How can a small helical protein fit a surface where greasy and aromatic side chains lie among charges of both signs? Covering the nonpolar groups is favorable, but any polar group stripped of its water needs a new partner. That is the problem this site on a molybdenum ABC transporter ATP-binding protein poses for a 65-residue minibinder.

The target sequence is: MIELDIQLTQGTFRLEVSAKFNGKATAIFGPSGAGKTTTLDAIAGLRTPDRGAITIDGRPLFSSAGRINVPTHQRHVGYVPQDVALFPHMNVRRNLLYGRHPGTSPPLERVVSMLEIESLVDREVGALSGGERQRVALGRALMSGPSLLLLDEPLAAVDVPLRRRILPYLERVRDELHLPIVYVSHDRDEVQRLADYVVVLDAGRVTAAGAPSSLLGSNLHPE

The starting binder is: GPEETVARGRELAQEYEDAIMSGENIEEKAKALHDKLSKLIDDTDDNDAKYLLRKLQHDYVIPVL

Predicted complex (target, then binder):
């Protein structure tokens, strides 16, 4: 369980999030500019809140009152940003193994089978399609052995047919690796399929939270 | 200024990427990059510059360390 109670200012934009993420897969949902990526960045330690607290399973990652700010590399999060950059001079196999830790990483064979990238492992990065790049990037994040997976718009850069093909892999990660997922999306169908809990942001504030079916029925947007 | 600081960080990341083409001494070189980026982060008060430099650490260094 992730607990957030943070305030963070970026120029004129103010983020004020008070939320608990209880699910196996929690979506941060809302329109562009709502503060979704900034919230992920704060959990990852890439941006420091002005004040408040962040805890994962009772372990403090940030506390202004407690003067705690765990460095990014000690948070044990796998963060897949929207614009993924694989190492172009490494083939797929070397990219996947780049951050492998023998004591915590899943077996390479399991990850490549789950993501259906076995046939790609000897290919150069430049030869990959956008969907293949996304699956390799997800695999690389999993191979670092994280205790939490953070995904920033994981399907935004792929066309609609490819989104349908990739979404099952995210469901398998959620269900087979027992790895908590927090992800940012503005896509209602994606959230209804993947998330078991949703936090809705608008203009830097939580406006709703709960099960996807109660919040994202036919009456709720943004799209 | 902060723009020059970020540009220096990107230059360091590019030098690192070139240096690890052989696949040798990646962990040692990643530690060196981490330390250089950390110094740049500590030397700036600009929160956007810190953010961009921390993303470089996340992308290049943290997976290895």
């Amino acid at each position: 369980m992730i607990e957030l109670d943070i305030q963070l200012t970026q120029g004129t934009f103010r983020l004020e999030v008070s939320a608990k993420f209880n699910g196996k897969a929690t979506a941060i949902f809302g329109p562009s500019g709502a503060g979704k990526t900034t919230t992920l960045d704060a959990i990852a330690g890439l941006r420091t809140p002005d004040r408040g607290a962040i805890t994962i399973d009772g372990r403090p990652l940030f506390s202004s009152a407690g003067r705690i700010n765990v460095p990014t590399h000690q948070r044990h999060v796998g963060y897949v940003p929207q614009d993924v950059a694989l190492f172009p001079h490494m083939n797929v196999r070397r990219n996947l193994l780049y951050g492998r830790h023998p004591g915590t990483s899943p077996p390479l064979e399991r990850v490549v089978s789950m993501l259906e990238i076995e046939s790609l492992v000897d290919r150069e990065v430049g030869a990959l399609s956008g969907g293949e790049r996304q699956r390799v990037a997800l695999g690389r994040a999993l191979m670092s052995g994280p205790s939490l997976l953070l995904l920033d718009e994981p399907l935004a850069a792929v066309d609609v047919p490819l989104r349908r093909r990739i979404l099952p892999y995210l469901e398998r990660v959620r269900d087979e690796l027992h790895l908590p997922i927090v992800y940012v999306s503005h896509d209602r169908d994606e959230v209804q399929r993947l998330a078991d809990y949703v936090v809705v942001l608008d203009a830097g504030r939580v406006t709703a939270a709960g099960a996807p079916s109660s919040l994202l029925g036919s009456n709720l947007h943004p799209e | 200024g902060p723009e020059e600081t970020v540009a220096r960080g990107r230059e360091l990341a590019q030098e690192y990427e070139d240096a690890i083409m052989s696949g040798e001494n990646i962990e040692e070189k990643a530690k060196a990059l981490h330390d250089k980026l950390s110094k740049l982060i500590d030397d700036t008060d600009d929160n956007d510059a810190k953010y961009l430099l921390r993303k470089l650490q996340h992308d290049y260094v943290i997976p290895v360390l």

All structures and binding effects described here are predicted by computation, and none is measured. Each candidate is made from the best design so far, the incumbent, and compared with it.

Is Val64Leu a neutral change as far as binding goes? Yes, it is predicted to be about neutral. Both side chains, near the end of the binder's third helix, rest against target Tyr98. A new contact between binder Leu65 and target His73 brings no clear benefit, so the start remains the incumbent.

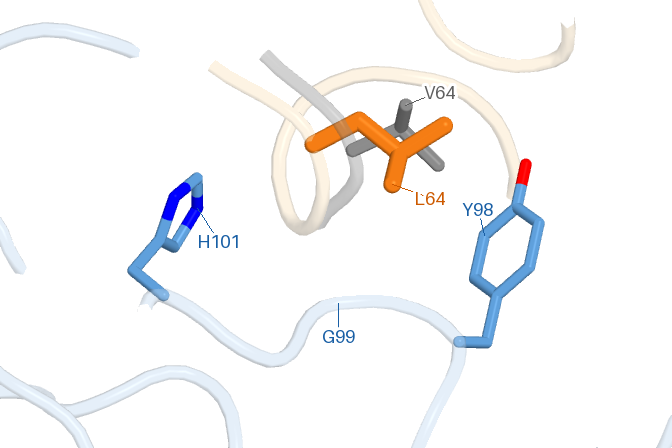
Val64Leu is shown near target Tyr98, Gly99 and His101, with the old side chain gray, the new one orange and target residues blue. Here and below, any dashes link polar atoms that lie close in one sampled model; a bond that most other predictions lack is treated as absent in the text.

Could Met21Ala boost the binder's affinity? No, predicted binding stays about level, and the edit is set aside. This first-helix position gives up packing against target His89 while its backbone gains a hydrogen bond to target Arg94, perhaps an even trade.

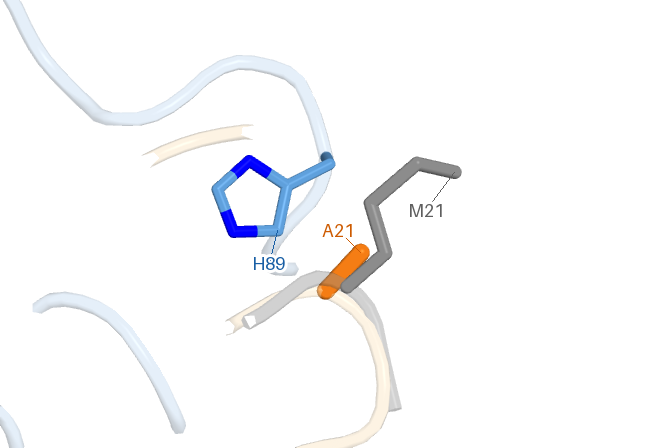
Met21Ala is shown beside target His89.

Is His34Asn good or bad for binding? Neither, by the prediction. Histidine in the second helix only grazes target His73, whereas asparagine hydrogen-bonds to it. Binder Arg54 also gains a hydrogen bond to target Thr48, and binder His58 one to the backbone of target Tyr79. These may merely replace bonds to water, and the incumbent stands.

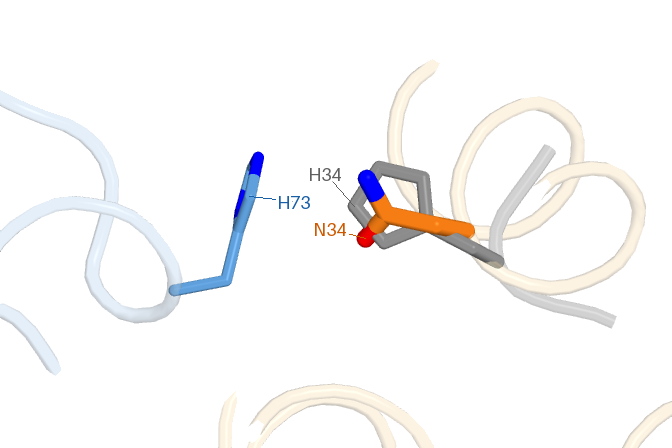
His34Asn is shown beside target His73.

Does binding survive Lys55Asn intact? No, it is predicted to weaken greatly, so lysine stays. Lysine in the third helix lies against target Leu46, and the shorter, neutral asparagine may be unable to replace it. The candidate cannot be placed reliably on the target, leaving its contacts unknown.

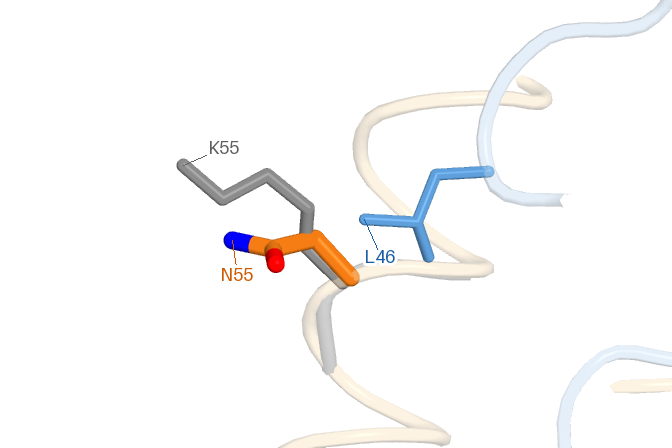
Lys55Asn is overlaid on the incumbent's pose beside target Leu46.

What does Ile20Thr do to the interaction? It loosens the modelled interaction and is dropped. Isoleucine in the first helix only brushes target His89, Met90, Arg94 and Tyr98, and the threonine version has no dependable bound structure. Such light contacts do not explain the loss, though isoleucine may support the binder's own fold.

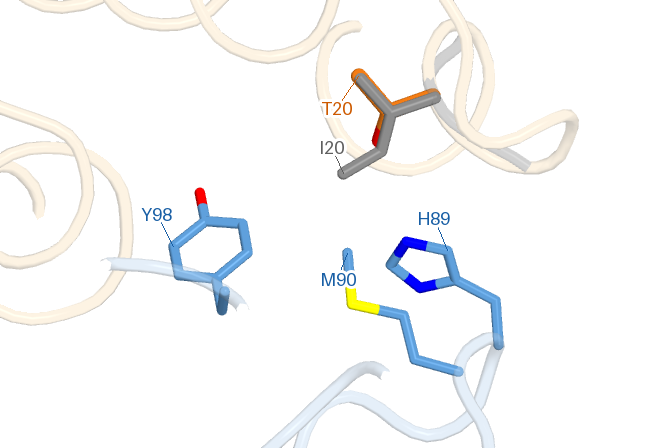
Ile20Thr is shown near target His89, Met90 and Tyr98.

Does Lys55Arg help or hurt? It helps predicted binding, and this candidate becomes the incumbent. Arginine keeps the contact with target Leu46, adds packing against Pro81 and forms a salt bridge with Asp83. Its longer reach and broad charged tip probably let it serve both the nonpolar patch and the acid. Elsewhere, binder His34 engages target His73, while binder Tyr51 loses its hydrogen bond to target Asp41.

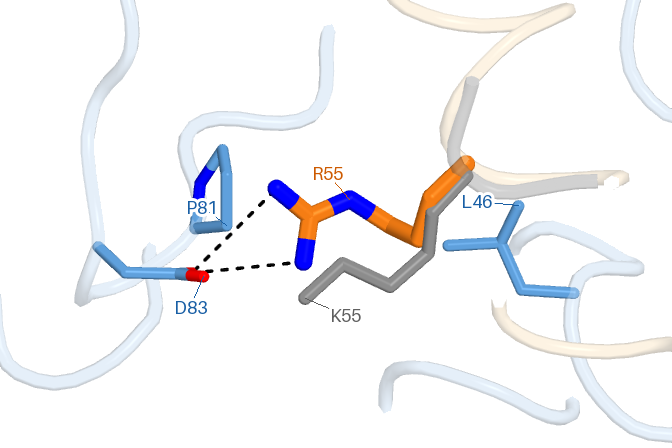
Lys55Arg is shown with target Leu46, Pro81 and Asp83.

Is Pro63Glu a neutral change? No, it is predicted to be beneficial and is carried forward. Proline, late in the third helix, leans on target Tyr98. Glutamate packs against target Arg140 and Ser144, forms a salt bridge with that arginine and has a backbone hydrogen bond to target His101. Charge pairing is a plausible cause, though new hydrogen bonds to target Arg94 and Asp41 also appear elsewhere.

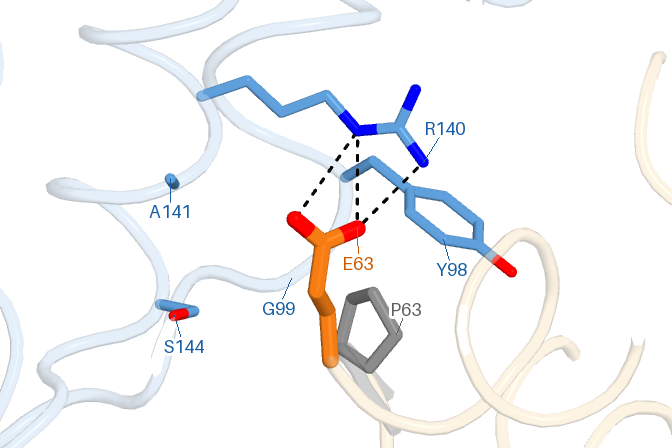
Pro63Glu is shown with target Tyr98, Arg140 and Ser144.

Could Met21Ala/Ser22Asp boost affinity? Yes, the pair is expected to boost it, and both edits join the incumbent. Alanine loses methionine's packing against target His89 and the backbone hydrogen bond to target Arg94, which it now only skims. Neither serine nor aspartate at the next position touches the target steadily, so the contacts leave the gain unexplained. Met21Ala alone is neutral in the starting design, but Ser22Asp is untested alone, so the credit belongs to the pair.

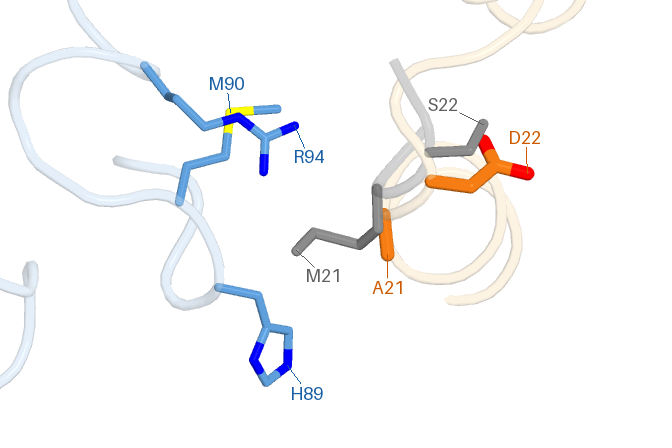
Met21Ala/Ser22Asp is shown near target His89, Met90 and Arg94.

Is Arg54His good or bad for binding? Bad, according to the prediction, so arginine stays. Both residues pack against target Leu46 from the third helix, and the contacts offer no explanation. Histidine's weaker tendency to form helices might contribute.

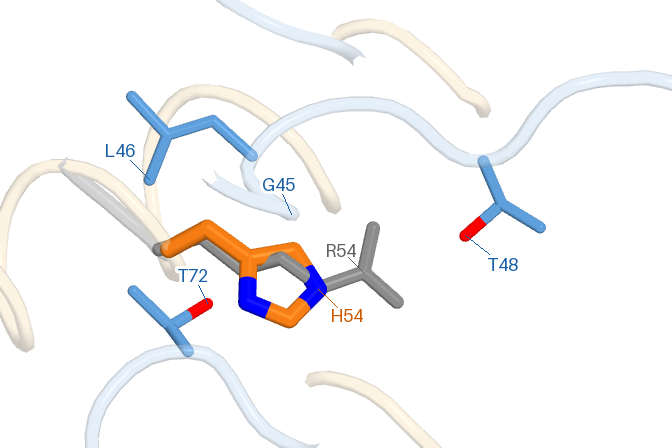
Arg54His is shown with target Gly45, Leu46, Thr48 and Thr72.

Does binding survive Arg55Lys intact? No, computed binding weakens sharply, and the edit is rejected. Lysine makes only glancing contact with target Leu46 and Pro81 and lacks the salt bridge to Asp83. Binder Glu17 also loses its packing against target Phe87 and Pro88. Positive charge alone seems insufficient without arginine's reach and shape.

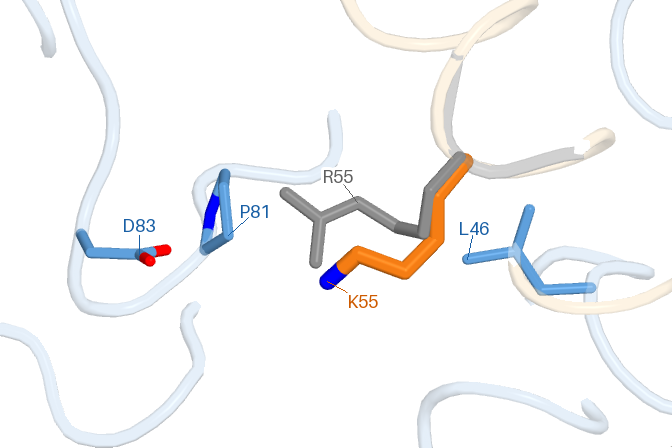
Arg55Lys is shown with target Leu46, Pro81 and Asp83.

What does Arg55Asn/Ile62Ser do to the interaction? It is predicted to loosen it greatly, and the incumbent stands. The edits remove the arginine that meets target Leu46, Pro81 and Asp83 and the isoleucine that meets target His73. No trustworthy bound arrangement emerges. Earlier results make the lost arginine a suspect, but this candidate cannot separate the two effects.

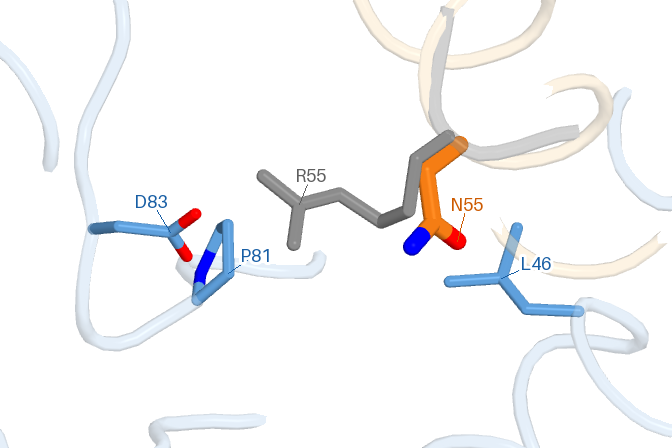
Arg55Asn is overlaid on the incumbent's pose near target Leu46, Pro81 and Asp83.

Does Glu63Pro help or hurt? It hurts predicted binding badly, so glutamate stays. Proline retains the packing against target Tyr98 and the backbone hydrogen bond to His101, but loses the contacts with Arg140 and Ser144, salt bridge included. Binder Asp59 also loses its backbone hydrogen bond to target Arg140. This suggests that engaging the arginine is much of glutamate's value, although proline may also strain the helix.

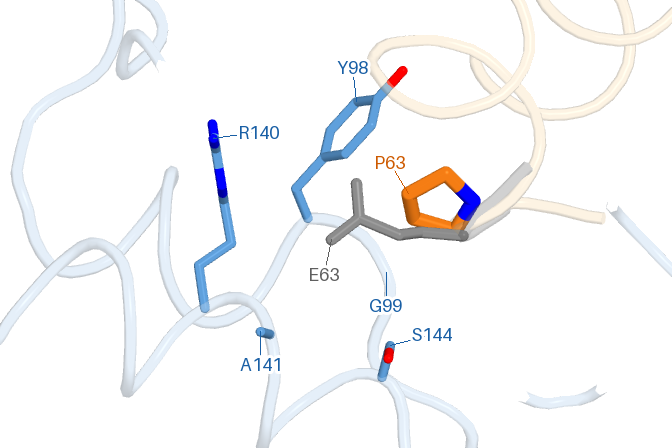
Glu63Pro is shown with target Tyr98, Arg140 and Ser144.

Is Ile62Asn neutral for binding? No, it is computed to be beneficial, and the candidate becomes the incumbent. Like isoleucine, asparagine packs against target His73 from the third helix, but it adds a hydrogen bond to target Thr72. An amide probably suits this polar pair better than a hydrocarbon does. Binder Ala21 and Ile26 also settle against target His89 and Tyr98 respectively, while binder Tyr51 loses its hydrogen bond to target Asp41.

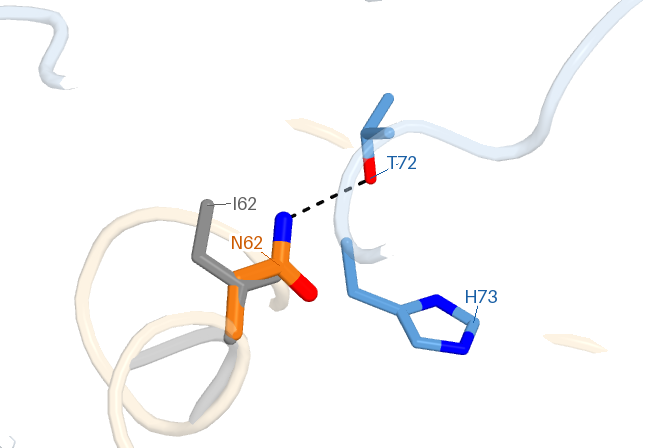
Ile62Asn is shown with target Thr72 and His73.

Could Tyr51Lys boost affinity? No, predicted affinity falls steeply, and tyrosine is kept. Its ring, on the third helix, lies against target Asp41, Leu46 and Arg47. Lysine gains a salt bridge to that aspartate but leaves the leucine and brings positive charge close to the arginine. Lost packing and repulsion probably outweigh the new pairing, and several contacts elsewhere also disappear.

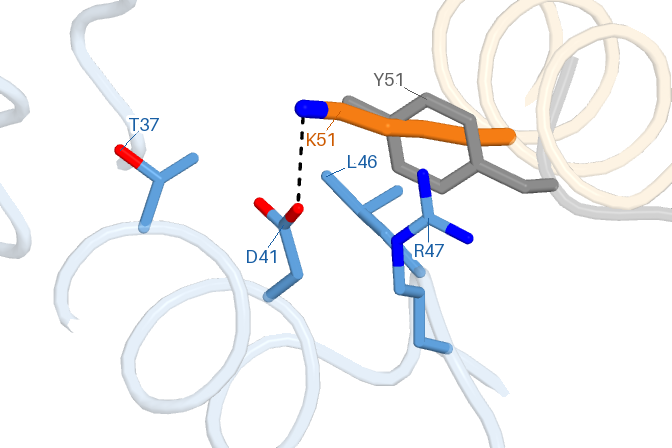
Tyr51Lys is shown with target Asp41, Leu46 and Arg47.

Is Arg55Leu good or bad for binding? Very bad, in the prediction, and the incumbent is unchanged. The candidate's placement is too uncertain to assign contacts. Leucine might suit target Leu46 and Pro81, but it cannot replace arginine's salt bridge to target Asp83, so nonpolar character alone appears inadequate.

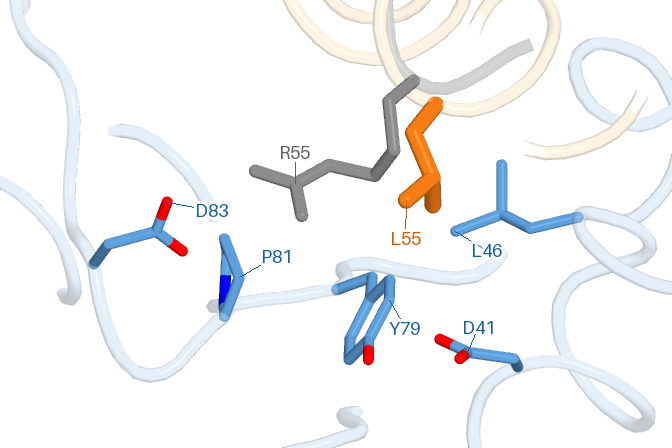
Arg55Leu is overlaid on the incumbent's pose near target Leu46, Pro81 and Asp83.

The best design overall carries Met21Ala/Ser22Asp/Lys55Arg/Ile62Asn/Pro63Glu. It is predicted to bind far better than the start, with a confidently modelled interface.

Its sequence is: GPEETVARGRELAQEYEDAIADGENIEEKAKALHDKLSKLIDDTDDNDAKYLLRRLQHDYVNEVL

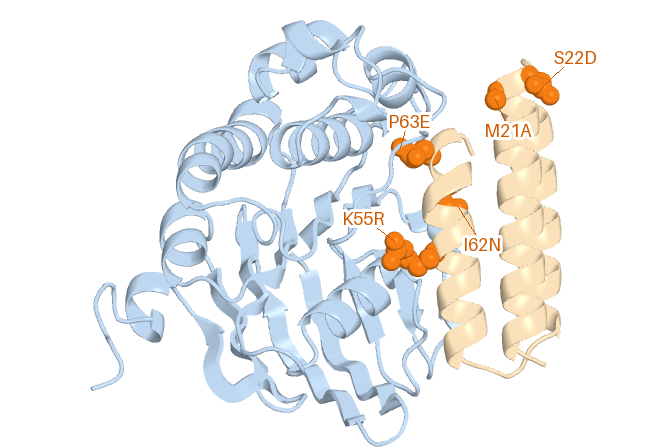
The final complex is shown with the target pale blue, the binder pale orange and side chains that differ from the start as orange spheres.

What, then, does this target want from a binder? The predictions favor an interface carried mainly by the third helix, with side chains that combine packing and polar pairing. They favor arginine at binder position 55 to span target Leu46, Pro81 and Asp83, glutamate at 63 to meet target Arg140, and asparagine at 62 for target Thr72 and His73. They also favor keeping binder Tyr51 and Arg54 over target Leu46, and, in the first helix, Ile20 against target Phe87 along with the Ala21 and Asp22 pair.

On the binder, the predictions disfavor lysine, asparagine or leucine at 55, proline at 63, lysine at 51, histidine at 54 and threonine at 20. An added hydrogen bond or salt bridge does not guarantee a predicted gain, especially when it costs packing or brings like charges together.